Interviewer: The target is a bacterial histidine triad nucleotide-binding protein, and the binder is a helical minibinder of 74 residues.

Target sequence: MSEKDCIFCKIIAGEFNTEFIVDEPEYVAFHDINPKAPVHALVVPKEHFASLNEINDPMLMGKLLEGVKKTAQKLGVGENFRTVVNTGKGAGQVVFHAHFHVLGGKVLP

Starting binder: DNPLWKEAAMDEARTIMATLLGLMKNPGKRKRAERLAREYLRRLARARSPDEAQRLMSEFLREAFRIQKERASR

The two are predicted to dock like this:
């Protein structure tokens, strides 16, 4: 998926007027508020990298993981959360803009 | 048994679809995109390869963006 067709690039560009949980120079965090779903947020770099494998700057990698922790804390799951990054089609990646899932709010399976 | 890639792809698809639906402000458009999402999840459940899953998700997103960009619904 090209940058123009990328849902995350569109969200970052403001096309949906998204209210971000976290908005830093390097990344955003946002979620879908559904009363019947577990806590689930996405931490997404503002620059378009197709996957985790395309991120080569250790400083950016550190900022993304700090962003995951900050997001979990803001959502009230800072003590118990799961982070998932799927890298590549063979691992189930279907949108090719790197993103980190933050999951919590229930006992995770 | 679903392969590891397929279980992860289904979770990814559900997450991204839910995110997009939550961002769609128009209730009529959201309902149409919701029906589209259910259809594509059924297709994804039957996908035979990671490439097919990626193509199906890309197709869903393009159609959902088309719905979002339509002039005011009835």

What does the site look like?

Designer: On the target, one side holds I7, F8, K10 and I11 in a helix, followed by a loop from E15 to T18. Strands contribute F30, H40, L42, H101 and L103, and a mostly looped stretch runs from N86 to H99. The binder meets these with its first and third helices. All structures and outcomes here are computed predictions, so real binding may differ.

Interviewer: Each design is made from the current lead and compared with it. What does A9N do in the binder's first helix?

Designer: It is predicted to bind worse. Alanine rests against the target's G92, whereas asparagine only grazes G92 and V94. A small side chain probably fits better this close to the target's backbone.

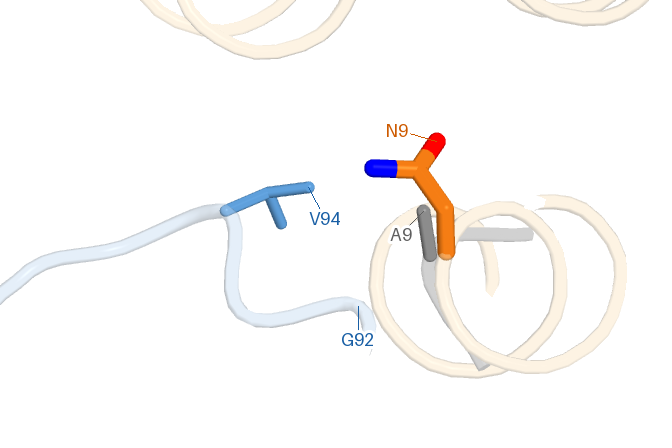
The A9N mutation beside target G92 and V94, with the old side chain gray, the new one orange and target residues blue. Here and below, any dashes link polar atoms that lie close in one sampled model; only those that persist from model to model count as bonds in the text.

Interviewer: And L23K, farther along that helix?

Designer: The modelled interface deteriorates. Leucine nestles against the target's I11, F16 and T18. Lysine keeps F16 and T18 but loses I11, and its charge seems poorly suited to this largely hydrophobic patch.

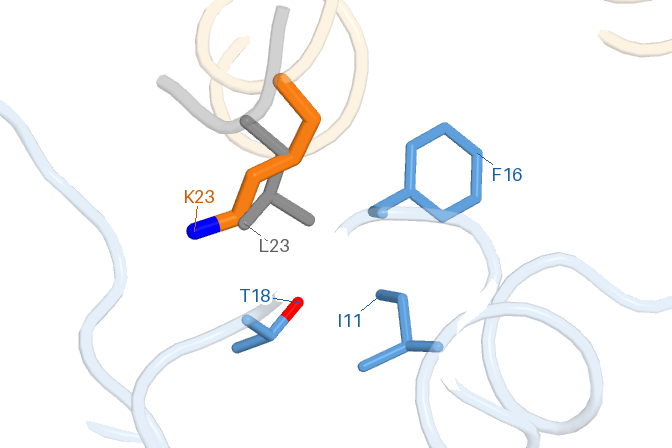
The L23K mutation with target I11, F16 and T18.

Interviewer: What about R62H, in the third helix?

Designer: Predicted binding is about the same. Arginine forms a salt bridge with the target's D5, which histidine hardly reaches, so that bridge appears to contribute little.

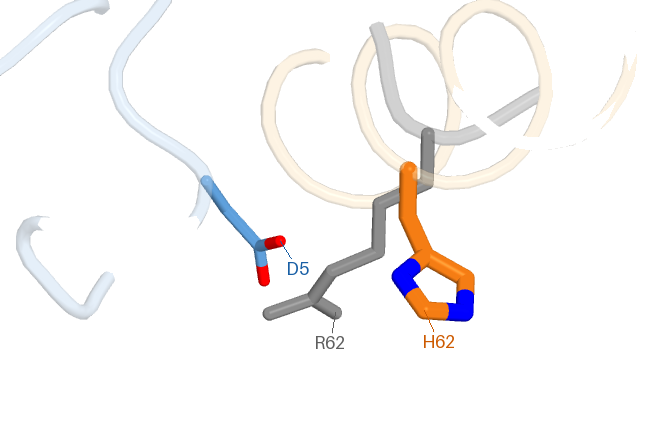
The R62H mutation near target D5.

Interviewer: How does M57Y fare?

Designer: It underperforms in silico. Tyrosine touches the target's V94 and V95 just as methionine does, while the binder's E12 trades some packing at N86 for contacts with Q93 and V94. The contacts don't clearly explain the decline, though a rigid ring may fit less easily than flexible methionine.

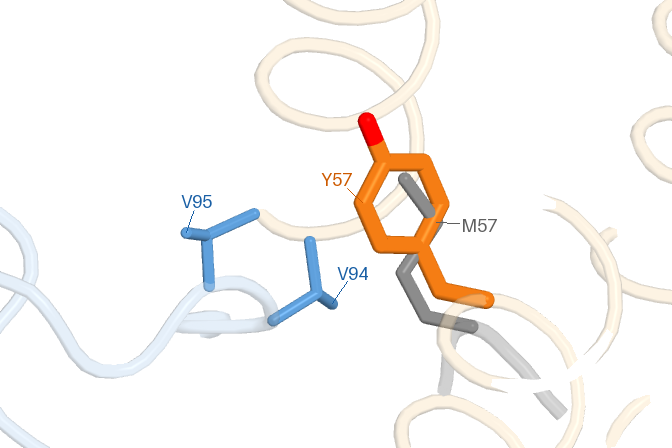
The M57Y mutation against target V94 and V95.

Interviewer: What happens with Q68H, late in the third helix?

Designer: It is predicted to bind better and becomes the current lead. Histidine preserves glutamine's contact with the target's F16 and adds a hydrogen bond to the backbone of E15, plausibly securing this end of the helix. The binder's E12 also shifts toward Q93 and V94, giving up its hydrogen bond to H101.

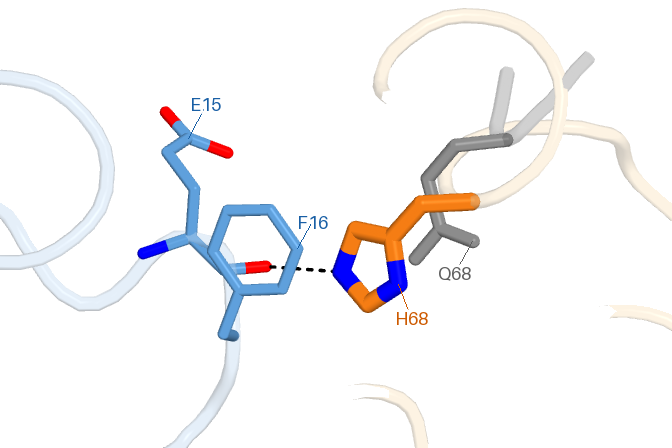
The Q68H mutation with target E15 and F16.

Interviewer: Back in the first helix, what does A8N do?

Designer: The predicted effect is neutral. Alanine only skims the target's N86, A91 and G92, while asparagine hydrogen-bonds to the A91 backbone. The binder's I16 and T19 lose some packing, which may offset the new bond.

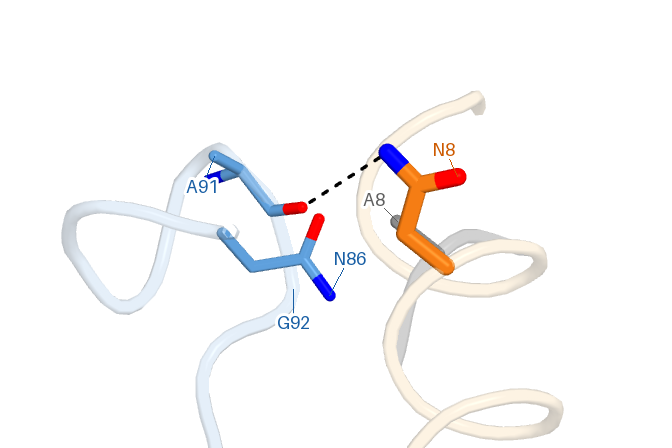
The A8N mutation near target N86, A91 and G92.

Interviewer: And E12V?

Designer: It is predicted to destabilize the complex severely. Glutamate hydrogen-bonds to the target's N86 and H99 and to the backbone of V94 and V95. Valine's side chain cannot form such bonds and retains only contact with V94. The binder shifts, and its W5 and A9 lose their contacts with the target's G90 and G92. This suggests that glutamate holds the helix in place.

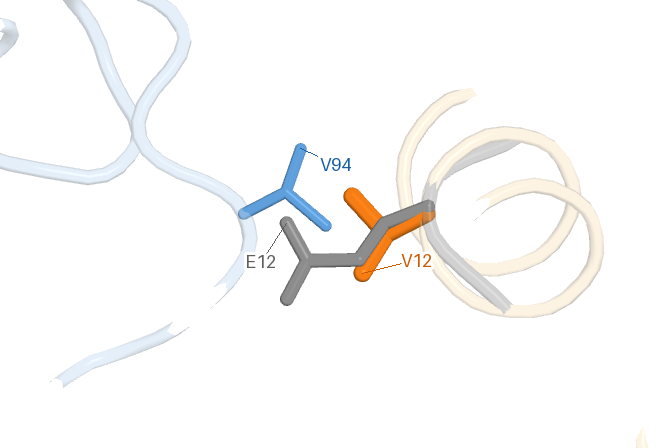
The E12V mutation beside target V94, with the old binder laid onto the new pose.

Interviewer: How about E12N?

Designer: This design is predicted to bind worse. Asparagine hydrogen-bonds to the target's H99, H101 and V94 backbone, but loses N86, Q93 and the V95 backbone. Being shorter and uncharged, it apparently replaces only part of glutamate's network.

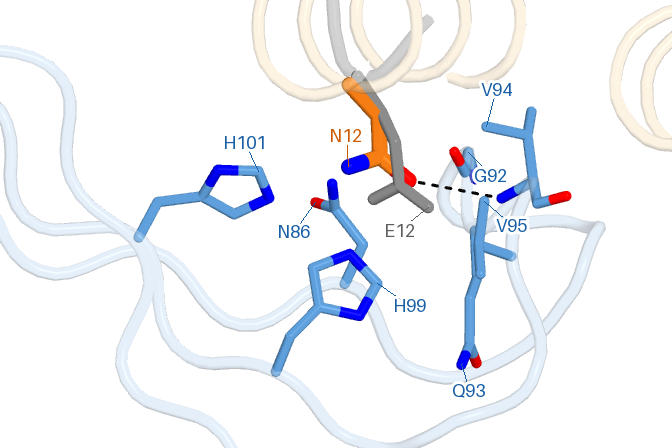
The E12N mutation among target N86, G92 to V95, H99 and H101.

Interviewer: And E12H?

Designer: The predicted effect is negative. Histidine bonds to the target's H99 and the backbone of G92 and V94, but it too misses N86 and V95, and the binder's I16 loses F8 and H99. Polarity alone seems insufficient here, so glutamate's shape or charge probably matters.

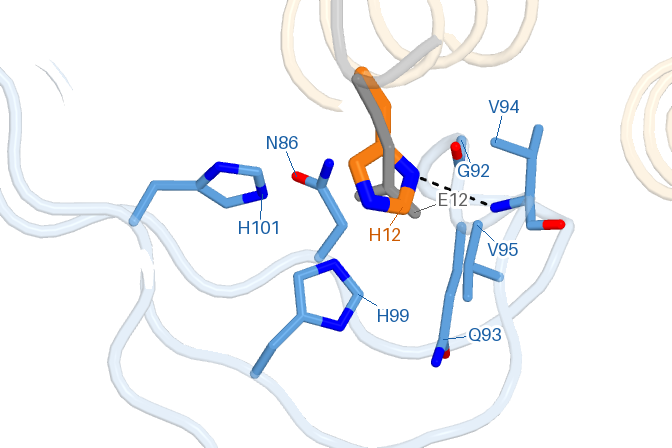
The E12H mutation among target N86, G92 to V95, H99 and H101.

Interviewer: What does H68V do to the current lead?

Designer: The modelled interface deteriorates sharply. Valine still touches the target's F16 but cannot hydrogen-bond to the E15 backbone, and the binder's F65 loses E15 too. Hydrophobic contact with F16 appears not to be enough.

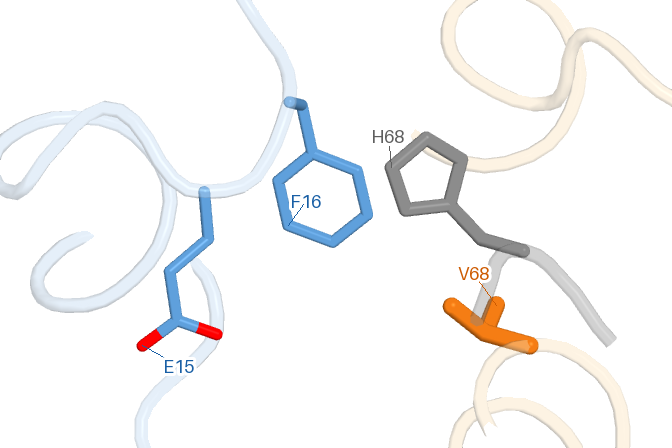
The H68V mutation with target E15 and F16.

Interviewer: What about P50W, at the start of the third helix?

Designer: It underperforms in silico. Proline lies against the target's K89. Tryptophan keeps that contact, reaches F96 and hydrogen-bonds to the Q93 backbone, but the binder's neighboring D51 loses its salt bridge with K89. That loss, or the removal of a proline well suited to starting a helix, may outweigh the gains.

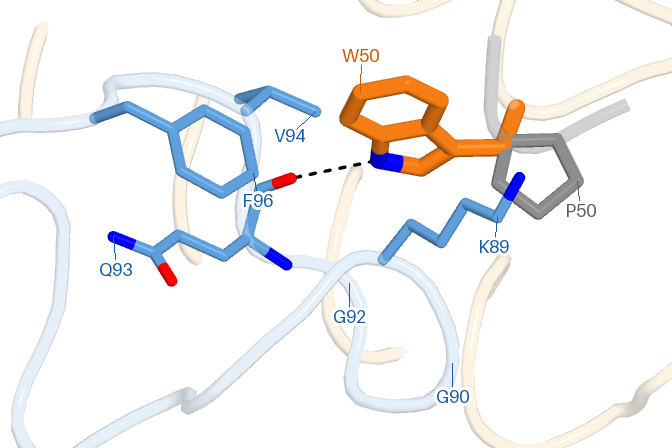
The P50W mutation near target K89, G90, G92 to V94 and F96.

Interviewer: How does H68A compare?

Designer: It is predicted to bind far worse. Like valine, alanine keeps contact with the target's F16 but loses the E15 backbone bond, and the binder's F65 again parts from E15. Together, these designs suggest that histidine's reach and hydrogen bonding support this corner of the interface.

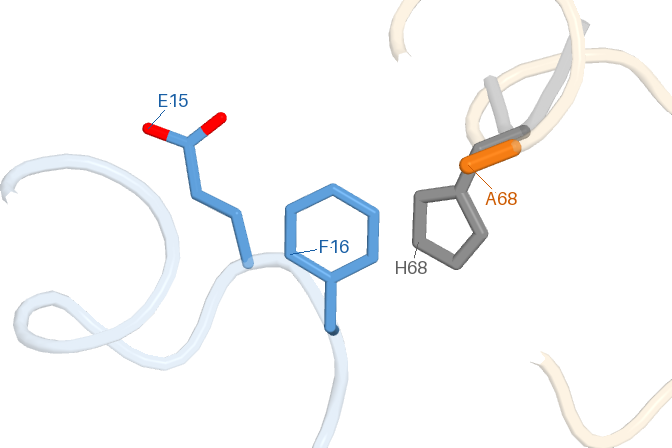
The H68A mutation with target E15 and F16.

Interviewer: And W5S, near the binder's N-terminus?

Designer: The modelled interface is about as good as before. Tryptophan leans on the target's G90, while serine hydrogen-bonds to the same residue's backbone. The large ring seems dispensable.

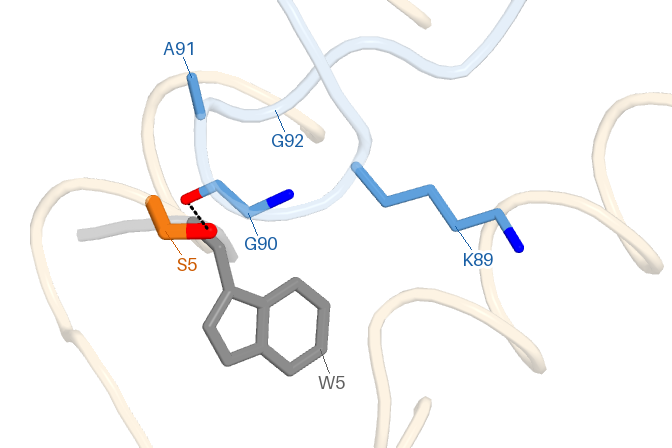
The W5S mutation beside target K89 to G92.

Interviewer: What is the outcome of I16R, midway along the first helix?

Designer: The predicted effect is strongly negative. Isoleucine fits against the target's F8, V95 and H99, whereas arginine touches I7 and V95. The binder's E12 loses its bond to N86, and its T15 loses packing with H40 and H101. A new salt bridge from binder D11 to target K36 doesn't compensate. A long, charged side chain probably disrupts this mostly hydrophobic spot.

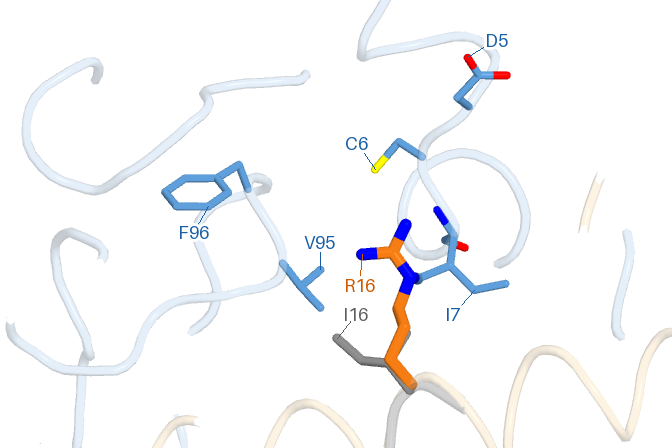
The I16R mutation near target D5, C6, I7, V95 and F96, with the old binder laid onto the new pose.

Interviewer: What does L23S do?

Designer: This design underperforms badly in silico. Serine hydrogen-bonds to the target's T18 but gives up leucine's packing with I11, F16 and T18. Lysine retains some of that packing and suffers less, which suggests that nonpolar bulk is what counts here.

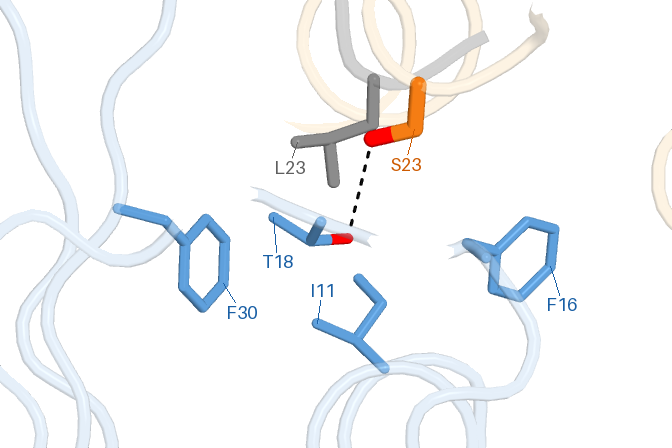
The L23S mutation with target I11, F16, T18 and F30.

Interviewer: And A53L, in the third helix?

Designer: Predicted binding is essentially unchanged. Leucine makes firm contact with the target's V94, which alanine just brushes. The binder's E12 regains its bond to H101, but its M57 loses V95 and its I16 loses H99, so the changes may cancel.

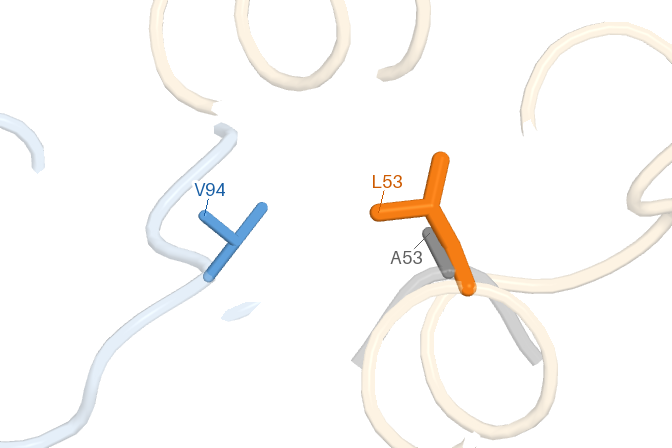
The A53L mutation next to target V94.

Interviewer: How does L20D fare in the first helix?

Designer: It is predicted to destabilize the complex greatly. Leucine covers the target's I7 and F16, while aspartate scarcely meets either, and the binder's F65 also loses I7. The likely cost comes from lost packing and from placing a charge among hydrophobic side chains.

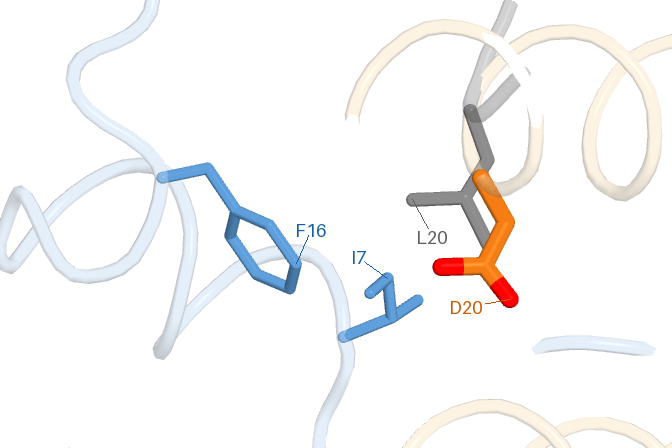
The L20D mutation with target I7 and F16.

Interviewer: What about F65Y, in the third helix?

Designer: It outperforms the current lead in silico and takes its place, with H68 carried along. Tyrosine preserves phenylalanine's contacts with the target's I7, K10, E15 and F16, and adds a hydrogen bond to E15. Its hydroxyl appears to suit this boundary between hydrophobic and charged surface.

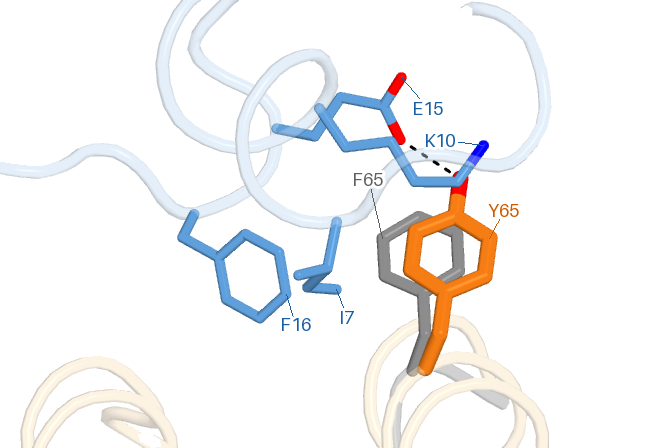
The F65Y mutation among target I7, K10, E15 and F16.

Interviewer: And the binder's T15L, in the first helix?

Designer: The modelled interface improves, making this the current lead. Threonine touches the target's H40 and H101 and hydrogen-bonds to H40. Leucine gives up that bond but keeps both contacts and extends to L103. The binder's T19 now bonds to H40, while its E12 and I16 both engage H101. The larger nonpolar side chain probably fills the space over the strands more fully.

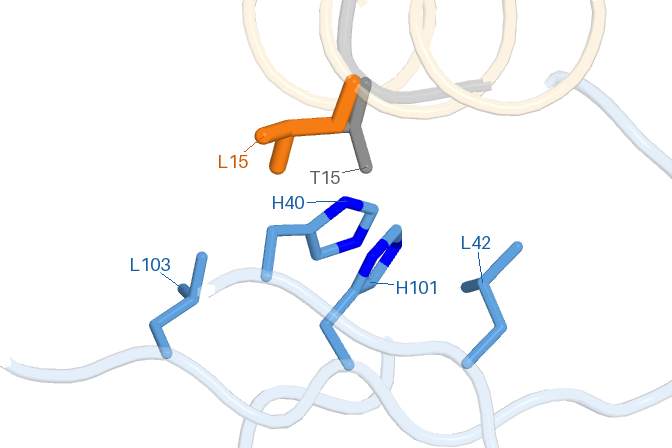
The T15L mutation with target H40, L42, H101 and L103.

Interviewer: Which design is best overall?

Designer: The one combining Q68H, F65Y and T15L. It is predicted to bind far better than the starting binder, and its interface is modelled with confidence.

Final binder: DNPLWKEAAMDEARLIMATLLGLMKNPGKRKRAERLAREYLRRLARARSPDEAQRLMSEFLREAYRIHKERASR

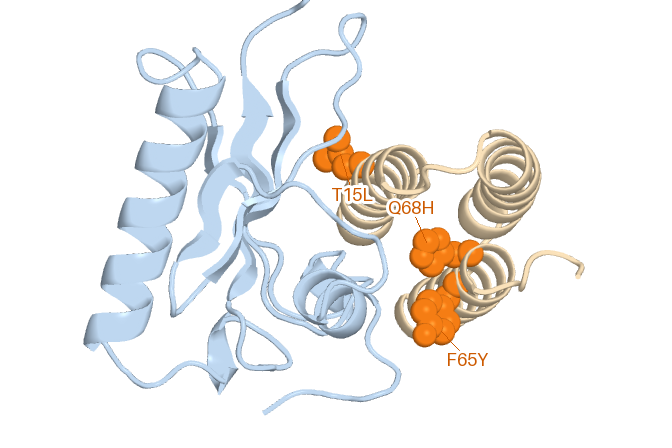
The final complex, with the target pale blue, the binder pale orange and the side chains that differ from the start as orange spheres.

Interviewer: So what does this target want from a binder?

Designer: On the binder's first helix, the predictions favor glutamate at position 12, bonding to the target's N86, H99, H101 and the V94 and V95 backbone. Hydrophobic side chains should follow it: leucine at 15 reaching the target's L103, isoleucine at 16 against F8 and V95, and leucines at 20 and 23 covering I7, I11 and F16.

On the third helix, they favor rings that can also hydrogen-bond. Tyrosine at 65 and histidine at 68 both touch the target's F16 while bonding to E15. Binder positions 5, 8, 53 and 62 tolerate the substitutions tried, with no predicted gain.

The predictions argue against replacing the binder's E12, putting charges at 16, 20 or 23, or shrinking 23 or 68. Alanine at 9, proline at 50 and methionine at 57 also fare better than the bulkier alternatives tried. Above all, the predictions favor new contacts that leave the hydrophobic packing and the polar network around E12 largely intact.